Mutating a nanobody against the J domain of Coxiella burnetii curved DNA-binding protein

The target is the J domain of curved DNA-binding protein from Coxiella burnetii. The site is almost entirely helical, with hydrophobic side chains alongside charged and polar ones.

Target sequence: DYYKILGVSRDATADEIKKSYRKLARKYHPDVSSEPNAEEKFKQVKEAYEVLKDVEKRKAYDAIG

Starting nanobody (VHH): QVQLVESGGGLVQPGGSLRLSCAASGFTSRISLVAWFRQAPGKEREGVSWLVIRKGIPTYVDSVKDRFTISRHNANNTVYLQMNMLKPEDTAIYYCAAFGLVYYGGILHFLDYWGQGTQVTVSS

The predicted pose of the binder on its target:
């Protein structure tokens, strides 16, 4: 679930999604993170953001639900 | 690998009807949603209707509700958009789209596939 990956609610605004993406992308960035599985988490966060930032992709994702 | 080909567009008078078809090939079980989008001259592409494949539940934007019907024929993998009571503001290029989700490499991937579009012109 992309919303869970970004730690936001399903009714999150575009700004909330962008803010959470930036926080998580910095946390898991492969150049600086010591987190286990940082690379995979970074990729998951990027994929979630790329879908949810796009209004039409987000509508499609929600419809699959 | 998934290919979508739209047909059925054309010129029609206000109040008329058209039926758009979207022939799908290479369809996989990973596709969960089919949809019609449209793009009017000078405007951004917008979603018009969606159909969840597994449940057969259609949804529509308010501007086309009760005039357009999305449907799917399982036997030939074809998605249709029946457009009735057409208005000049329905003039646009109509695109068929298909969407899905797949887990691969521990990552949830969003799949989207688009046709090339078919022109619908409603002219008095």
């Amino acid at each position: 679930d992309y919303y869970k990956i970004l730690g936001v609610s399903r009714d999150a605004t575009a700004d909330e999604i962008k803010k959470s993406y930036r926080k998580l992308a910095r946390k898991y960035h492969p150049d600086v993170s010591s987190e286990p599985n940082a690379e995979e988490k970074f990729k998951q966060v990027k994929e979630a953001y790329e879908v949810l930032k796009d209004v039409e992709k987000r509508k499609a994702y929600d419809a699959i639900g | 690998q998934v290919q979508l080909v739209e047909s059925g567009g054309g010129l029609v008078q206000p109040g008329g009807s058209l039926r758009l078809s979207c022939a799908a090939s290479g369809f996989t079980s990973r596709i969960s949603l089919v949809a019609w989008f449209r793009q009017a001259p000078g405007k951004e592409r917008e979603g018009v209707s969606w159909l969840v494949i597994r449940k057969g539940i259609p949804t529509y934007v308010d501007s086309v509700k009760d005039r357009f019907t999305i449907s799917r024929h399982n036997a030939n993998n074809t998605v249709y958009l029946q457009m009735n009571m057409l208005k000049p503001e329905d003039t646009a290029i109509y695109y068929c789209a298909a969407f899905g989700l797949v887990y691969y490499g521990g990552i949830l991937h969003f799949l989207d596939y688009w046709g090339q579009g078919t022109q619908v012109t409603v002219s008095s």

Numbering is sequential along each chain, not by an antibody scheme. Every variant's structure and change in binding is predicted by computation, not measured. Each step mutates the current lead, meaning the best design so far.

1. R30S+H109Y+D112E scores above the starting design and becomes the current lead. In CDR3, Asp112 only grazes target Lys57, whereas Glu112 forms a salt bridge with it, plausibly thanks to its longer reach. Tyr109, like the histidine, only brushes target Tyr2 and Glu47, and CDR1 position 30 makes no lasting contact. The bridge is a likely contributor, though it isn't tested alone.

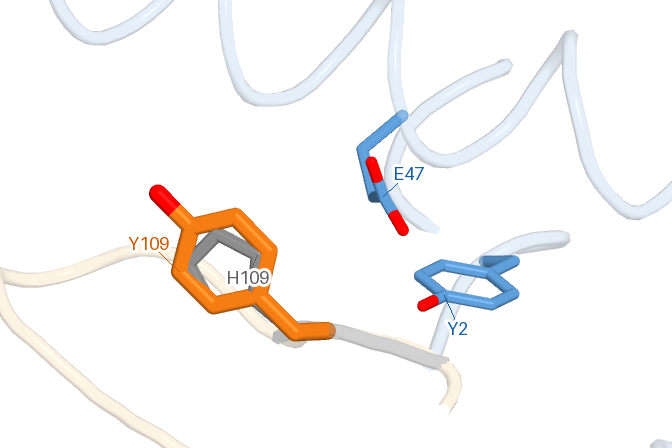
H109Y, with the old side chain in gray, the new one in orange and target Tyr2 and Glu47 in blue. Throughout, dashed lines are the polar contacts of just the one model drawn; the discussion ignores those that don't recur across predictions.

2. S32L+G106Y scores about level with the current lead and is not kept. Leu32 in CDR1 rests against target Ile64, as the serine does. Tyr106 in CDR3 retains the backbone hydrogen bond to target Gln44 and adds packing against Glu40, while binder Tyr109 settles onto target Glu47. The extra contact brings no evident gain.

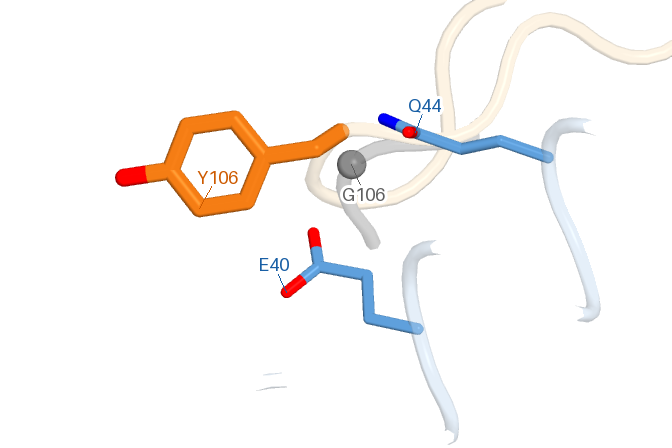
G106Y beside target Glu40 and Gln44.

3. With G106Y+Y109N, predicted binding is weaker. Tyr106 behaves as in step 2, and Asn109 stays at the fringe of target Tyr2 and Glu47. Since G106Y is tolerated alongside S32L, suspicion falls on losing the ring at 109, although the contacts don't show why.

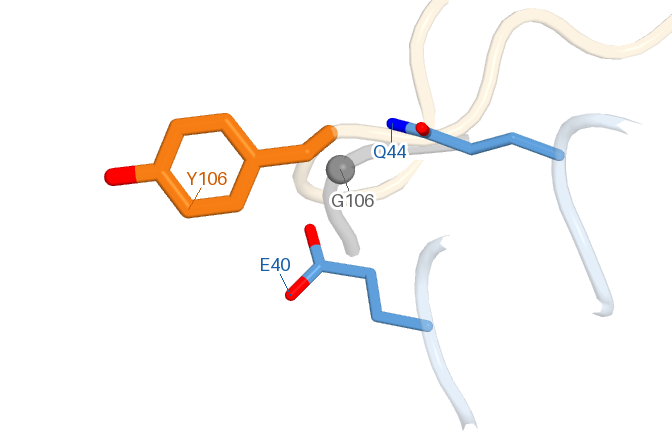
G106Y in this variant, with target Glu40 and Gln44.

4. S32K+V102E gives stronger predicted binding, and both mutations carry forward. Lys32 still lies against target Ile64, presumably through its hydrocarbon stem, and CDR3 position 102 has no stable contact before or after. Binder Tyr109 gains packing against target Glu47, but that also happens in step 2 without benefit, so the cause is unclear.

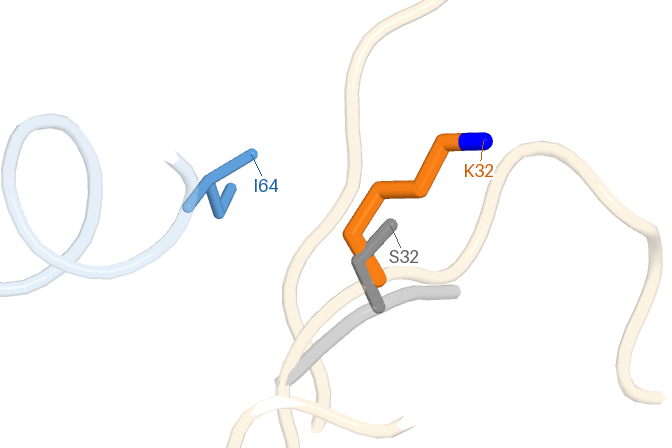
S32K next to target Ile64.

5. G100L+I107Y+E112Q scores far below the current lead, and the nanobody can't be placed reliably. In the lead, Gly100 skims target Ile64, Ile107 lies against target Glu40, Lys43 and Gln44, and Glu112 pairs with target Lys57. Added bulk at 100 or 107, or the lost charge at 112, could be responsible.

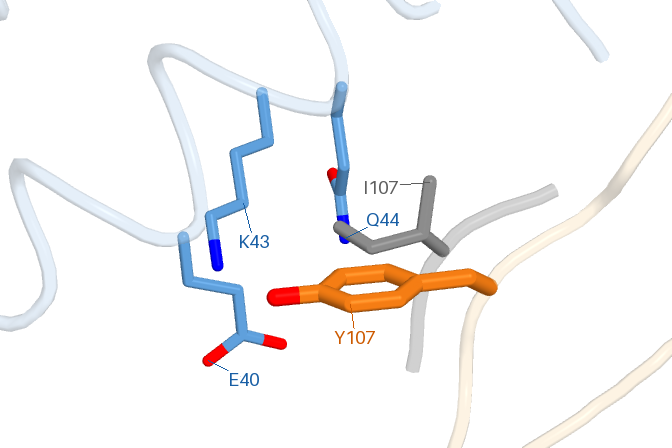
I107Y with target Glu40, Lys43 and Gln44.

6. Predicted binding is far weaker for F99Y+I107R+F110I, with no dependable model of the complex. The lead's Phe110, in CDR3, nestles among target Tyr2, Val51, Lys57, Ala60 and Tyr61, while its backbone hydrogen bonds to Tyr2 and Glu47. Isoleucine probably fills that space poorly, but the variant also adds a charge at 107 and a hydroxyl to the ring covering target Ala60.

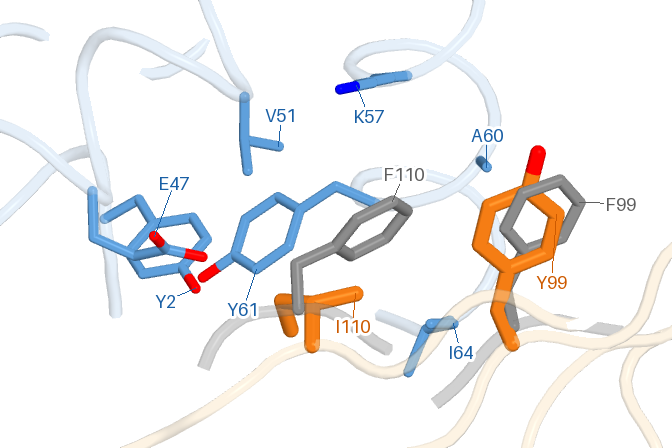
F110I+F99Y laid onto the earlier design's pose, with target residues including Tyr2, Val51, Ala60 and Tyr61.

7. I107K+L108V+F110V also falls far below the current lead and yields no trustworthy pose. In the lead, Leu108 leans on target Tyr2, and its backbone hydrogen bonds to Tyr2 and Gln44. Short, branched valines at 108 and 110 may leave that surface poorly covered, while Lys107 may be repelled by target Lys43.

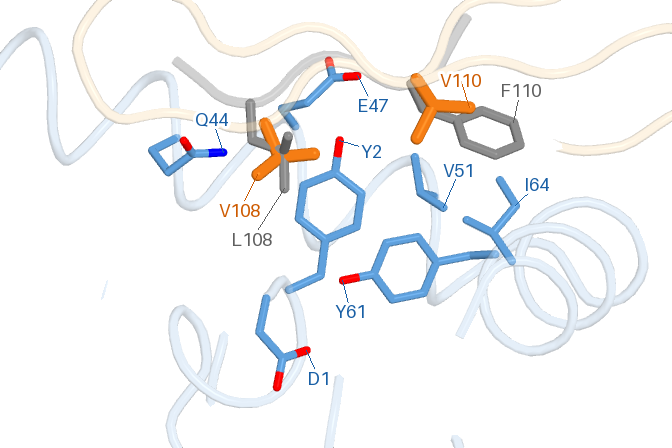
F110V+L108V overlaid on the earlier design's pose, near target Tyr2, Gln44, Val51 and Tyr61.

8. L108N+Y109R makes predicted binding far weaker. Asn108 keeps its packing and backbone bond with target Tyr2 but loses the bond to Gln44. Arg109 hardly reaches target Glu47 despite the opposite charge, and binder Phe110 stops packing against target Tyr2. Together, these polar replacements seem to loosen this stretch of CDR3.

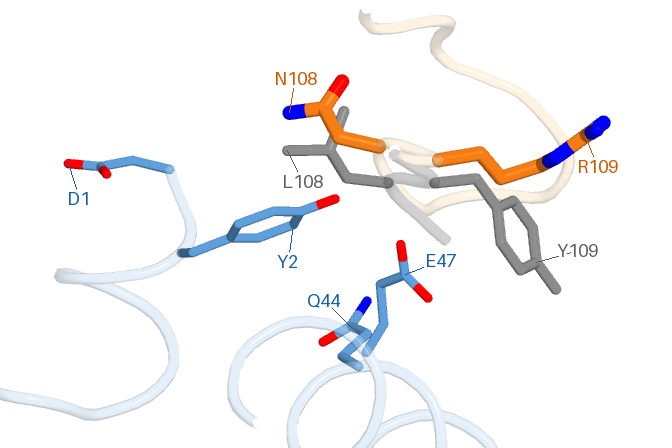
L108N+Y109R with target Asp1, Tyr2, Gln44 and Glu47.

9. V52Y+G100R+L101T scores far below the current lead. Leu101 in CDR3 spans target Tyr61 and Ile64, whereas the smaller Thr101 reaches only Tyr61. Binder Tyr52, in CDR2, and Phe110 now press against Ile64, which Arg100 merely grazes. Those gains apparently can't offset reduced hydrophobic cover at 101, a bulky charge at 100, or both.

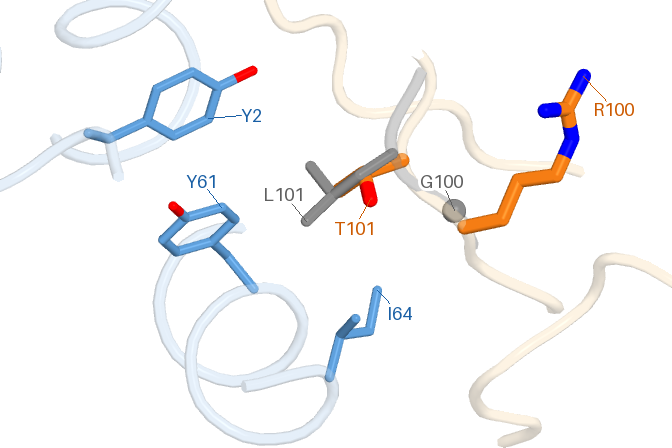
L101T+G100R beside target Tyr2, Tyr61 and Ile64.

10. For W50Y+L108Q+E112W, predicted binding is far weaker. Tyr50 in CDR2 hydrogen bonds to target Glu56 and lies against Lys59, and Trp112 trades the salt bridge for packing against target Glu56 and Ala60. Gln108 loses target Tyr2, and binder Leu101 leaves target Tyr61 and Ile64. Contacts also change at binder positions 33, 52 and 99, suggesting that the nanobody shifts at the expense of CDR3's grip.

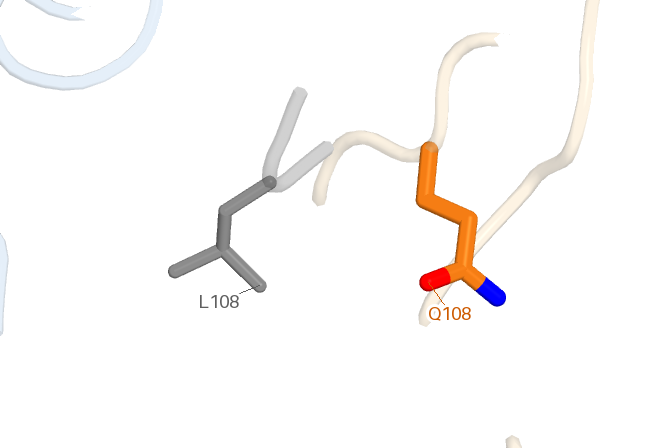
L108Q with the old binder laid onto the new pose and no target residue near enough to draw.

11. V52N+Y104R scores above the current lead and replaces it. Val52 scarcely meets target Ala63, but Asn52 hydrogen bonds to the backbone of Ala63 and Ile64. A small amide suits a helix end, where backbone groups often lack partners. CDR3 position 104 has no persistent contact either way, so Asn52 is the likelier contributor, though the two aren't separated.

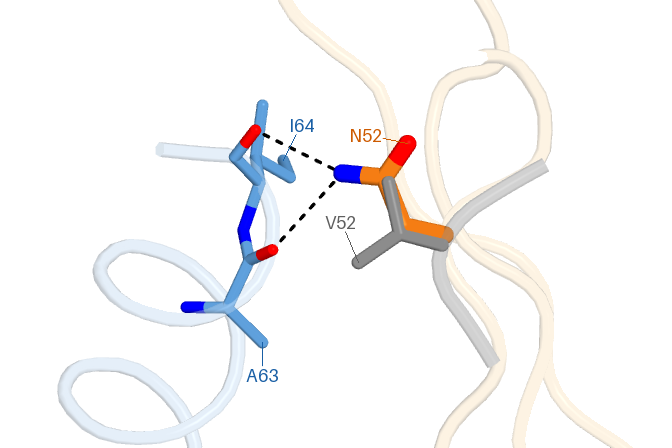
V52N with target Ala63 and Ile64.

12. F99Y+L101R weakens predicted binding. Tyr99 still covers target Ala60. Arg101 keeps target Tyr61 and Ile64 and adds a hydrogen bond to the Gly65 backbone, but lacks the contact with Tyr2 that Leu101 now makes. Binder Leu33 loses target Ile64, framework Gly47 loses its backbone bond to target Glu56, and the bond to target Gln44 moves from Leu108 to Gly106. A charge at 101 may suit this hydrophobic patch poorly.

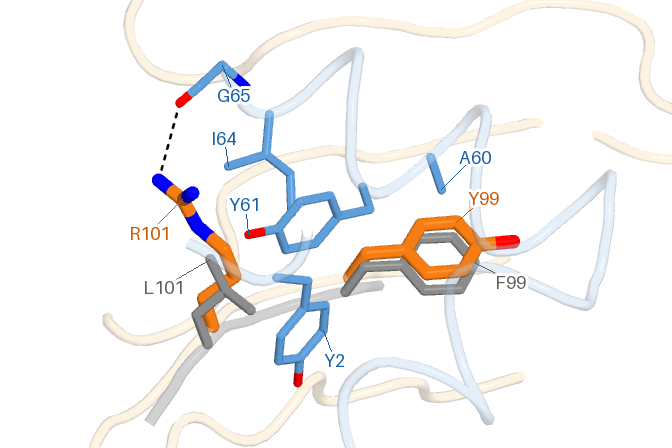
L101R+F99Y with target Tyr2, Ala60, Tyr61, Ile64 and Gly65.

13. Y109H+F110I comes in below the current lead. His109 hydrogen bonds to target Glu47, but Ile110 keeps only its packing against target Val51 and its backbone bond to Tyr2. Binder Leu108 also loses its bond to target Gln44. The missing ring is the likely cost, and the milder drop than in step 6 suggests that the accompanying mutations matter too.

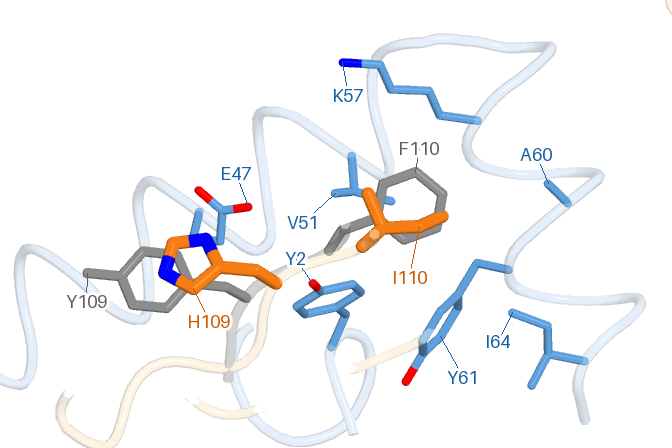
F110I+Y109H among target residues including Tyr2, Glu47, Val51 and Tyr61.

14. F99L+I107F+F110S scores far below the current lead, leaving no reliable complex to inspect. Serine has little to offer the surface formed by target Tyr2, Val51, Lys57 and Tyr61. Removing the ring over target Ala60 and adding one beside Lys43 and Gln44 may compound the loss.

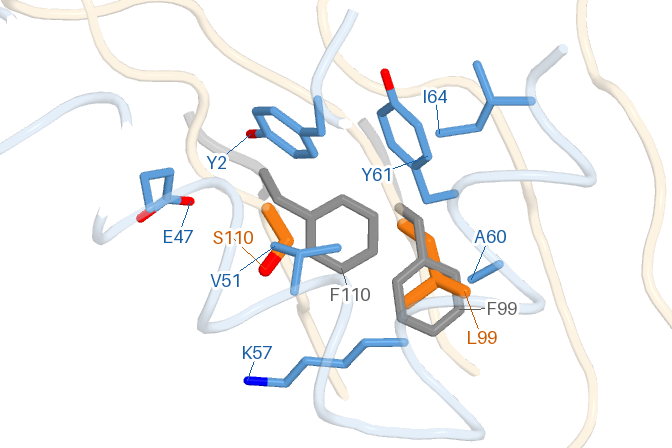
F110S+F99L placed on the earlier design's pose, near target Tyr2, Val51, Ala60 and Tyr61.

15. Predicted binding is far weaker with L108F+Y109F+E112G. Phe108 preserves the leucine's contacts, but Phe109 slips off target Glu47, Gly112 can't pair with target Lys57, and binder Gly47 loses its bond to target Glu56. The missing bridge may contribute, as may the flexibility glycine adds to the loop.

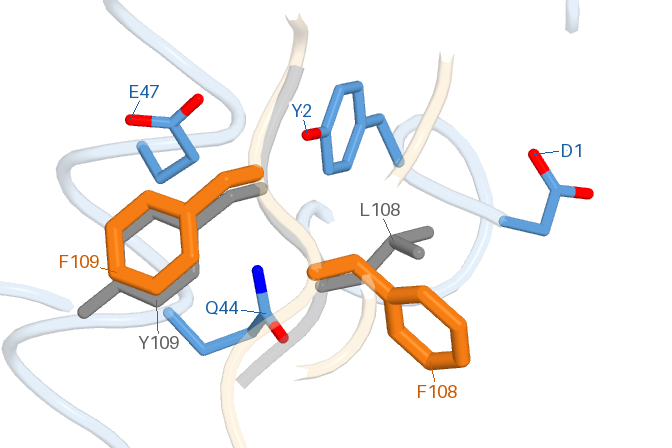
L108F+Y109F beside target Asp1, Tyr2, Gln44 and Glu47.

16. F99G+G105S+L108V lands far below the current lead, and its placement is uncertain. Gly99 removes the side chain covering target Ala60, and Val108 shortens the one against target Tyr2. Gly105 only skims target Glu40, though serine could restrict the loop's shape. Any of these might matter.

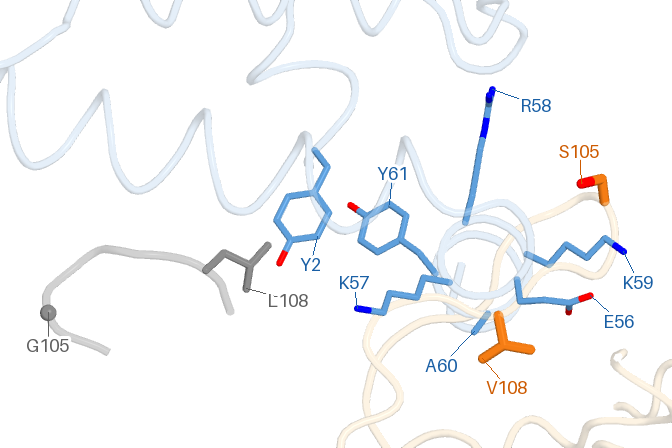
L108V+G105S superimposed on the earlier design's pose, with target residues including Tyr2, Lys57, Ala60 and Tyr61.

17. L101N+I107Y+F110G gives far weaker predicted binding and no credible pose. The lead's Leu101 and Phe110 both contact target Tyr2 and Tyr61, so replacing them together probably strips the hydrophobic center of the interface. The effect of Tyr107 can't be separated out.

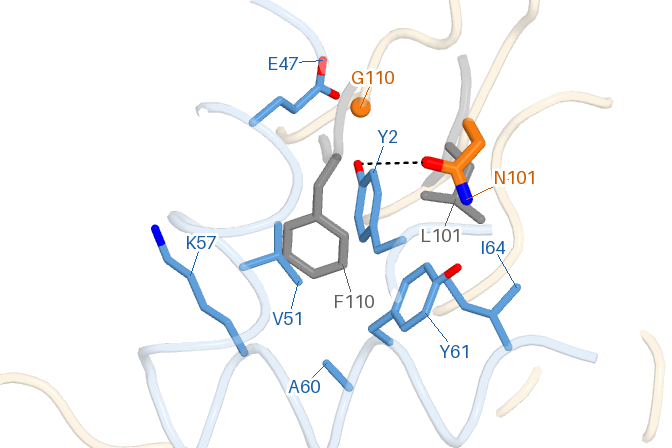
F110G+L101N near target Tyr2, Val51, Tyr61 and Ile64.

18. N52E+F110W scores about the same as the current lead, which stays. Trp110 keeps the backbone bonds and the packing against target Val51 and Tyr61, while exchanging packing against Tyr2 and Lys57 for Ala60 and Ile64. Glu52 rests on target Ile64 without asparagine's hydrogen bonds, and Glu112 loses its salt bridge. A larger ring appears to be tolerated, and the bridge seems dispensable in this setting.

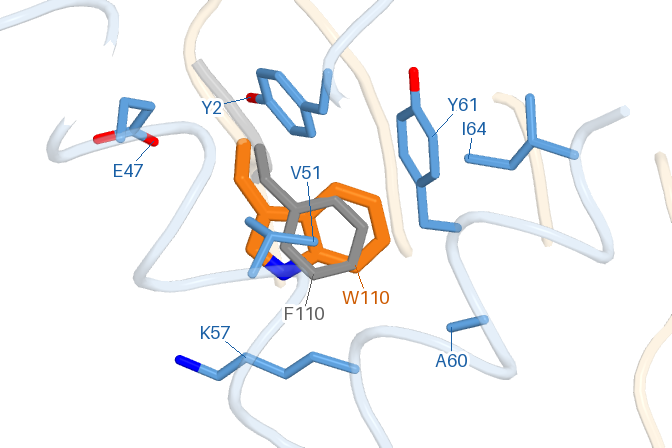
F110W among target residues including Val51, Ala60, Tyr61 and Ile64.

The best design comes from step 11 and carries R30S+S32K+V52N+V102E+Y104R+H109Y+D112E. It scores far above the start, with a confidently predicted interface.

Final sequence: QVQLVESGGGLVQPGGSLRLSCAASGFTSSIKLVAWFRQAPGKEREGVSWLNIRKGIPTYVDSVKDRFTISRHNANNTVYLQMNMLKPEDTAIYYCAAFGLEYRGGILYFLEYWGQGTQVTVSS

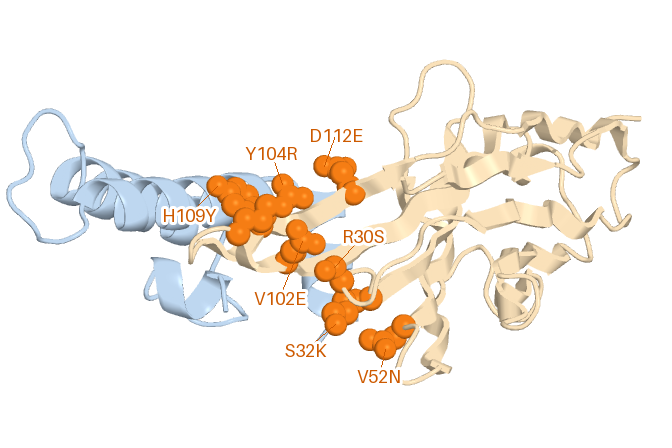
The whole final complex, with the target in pale blue, the binder in pale orange and side chains that differ from the start as orange spheres.

Against this target, the predictions favor a hydrophobic CDR3 core: a large aromatic at 110 against target Val51 and Tyr61, leucine at 101 across target Tyr2, Tyr61 and Ile64, and phenylalanine at 99 over target Ala60. Beside it, they favor Ile107, Leu108 and Tyr109, with the backbone of 108 and 110 bonded to target Tyr2, Gln44 and Glu47. Binder Leu33 extends the nonpolar cover over target Ala60, Ala63 and Ile64.

At the rim, they favor a small amide at 52 for the target's helix end, and glutamate at 112 to reach target Lys57. They disfavor combinations that remove the ring at 110, put polar side chains at 101 or 108, or add bulk at 100, even when new contacts appear elsewhere. Because the mutations come in groups, each single-position preference remains an inference.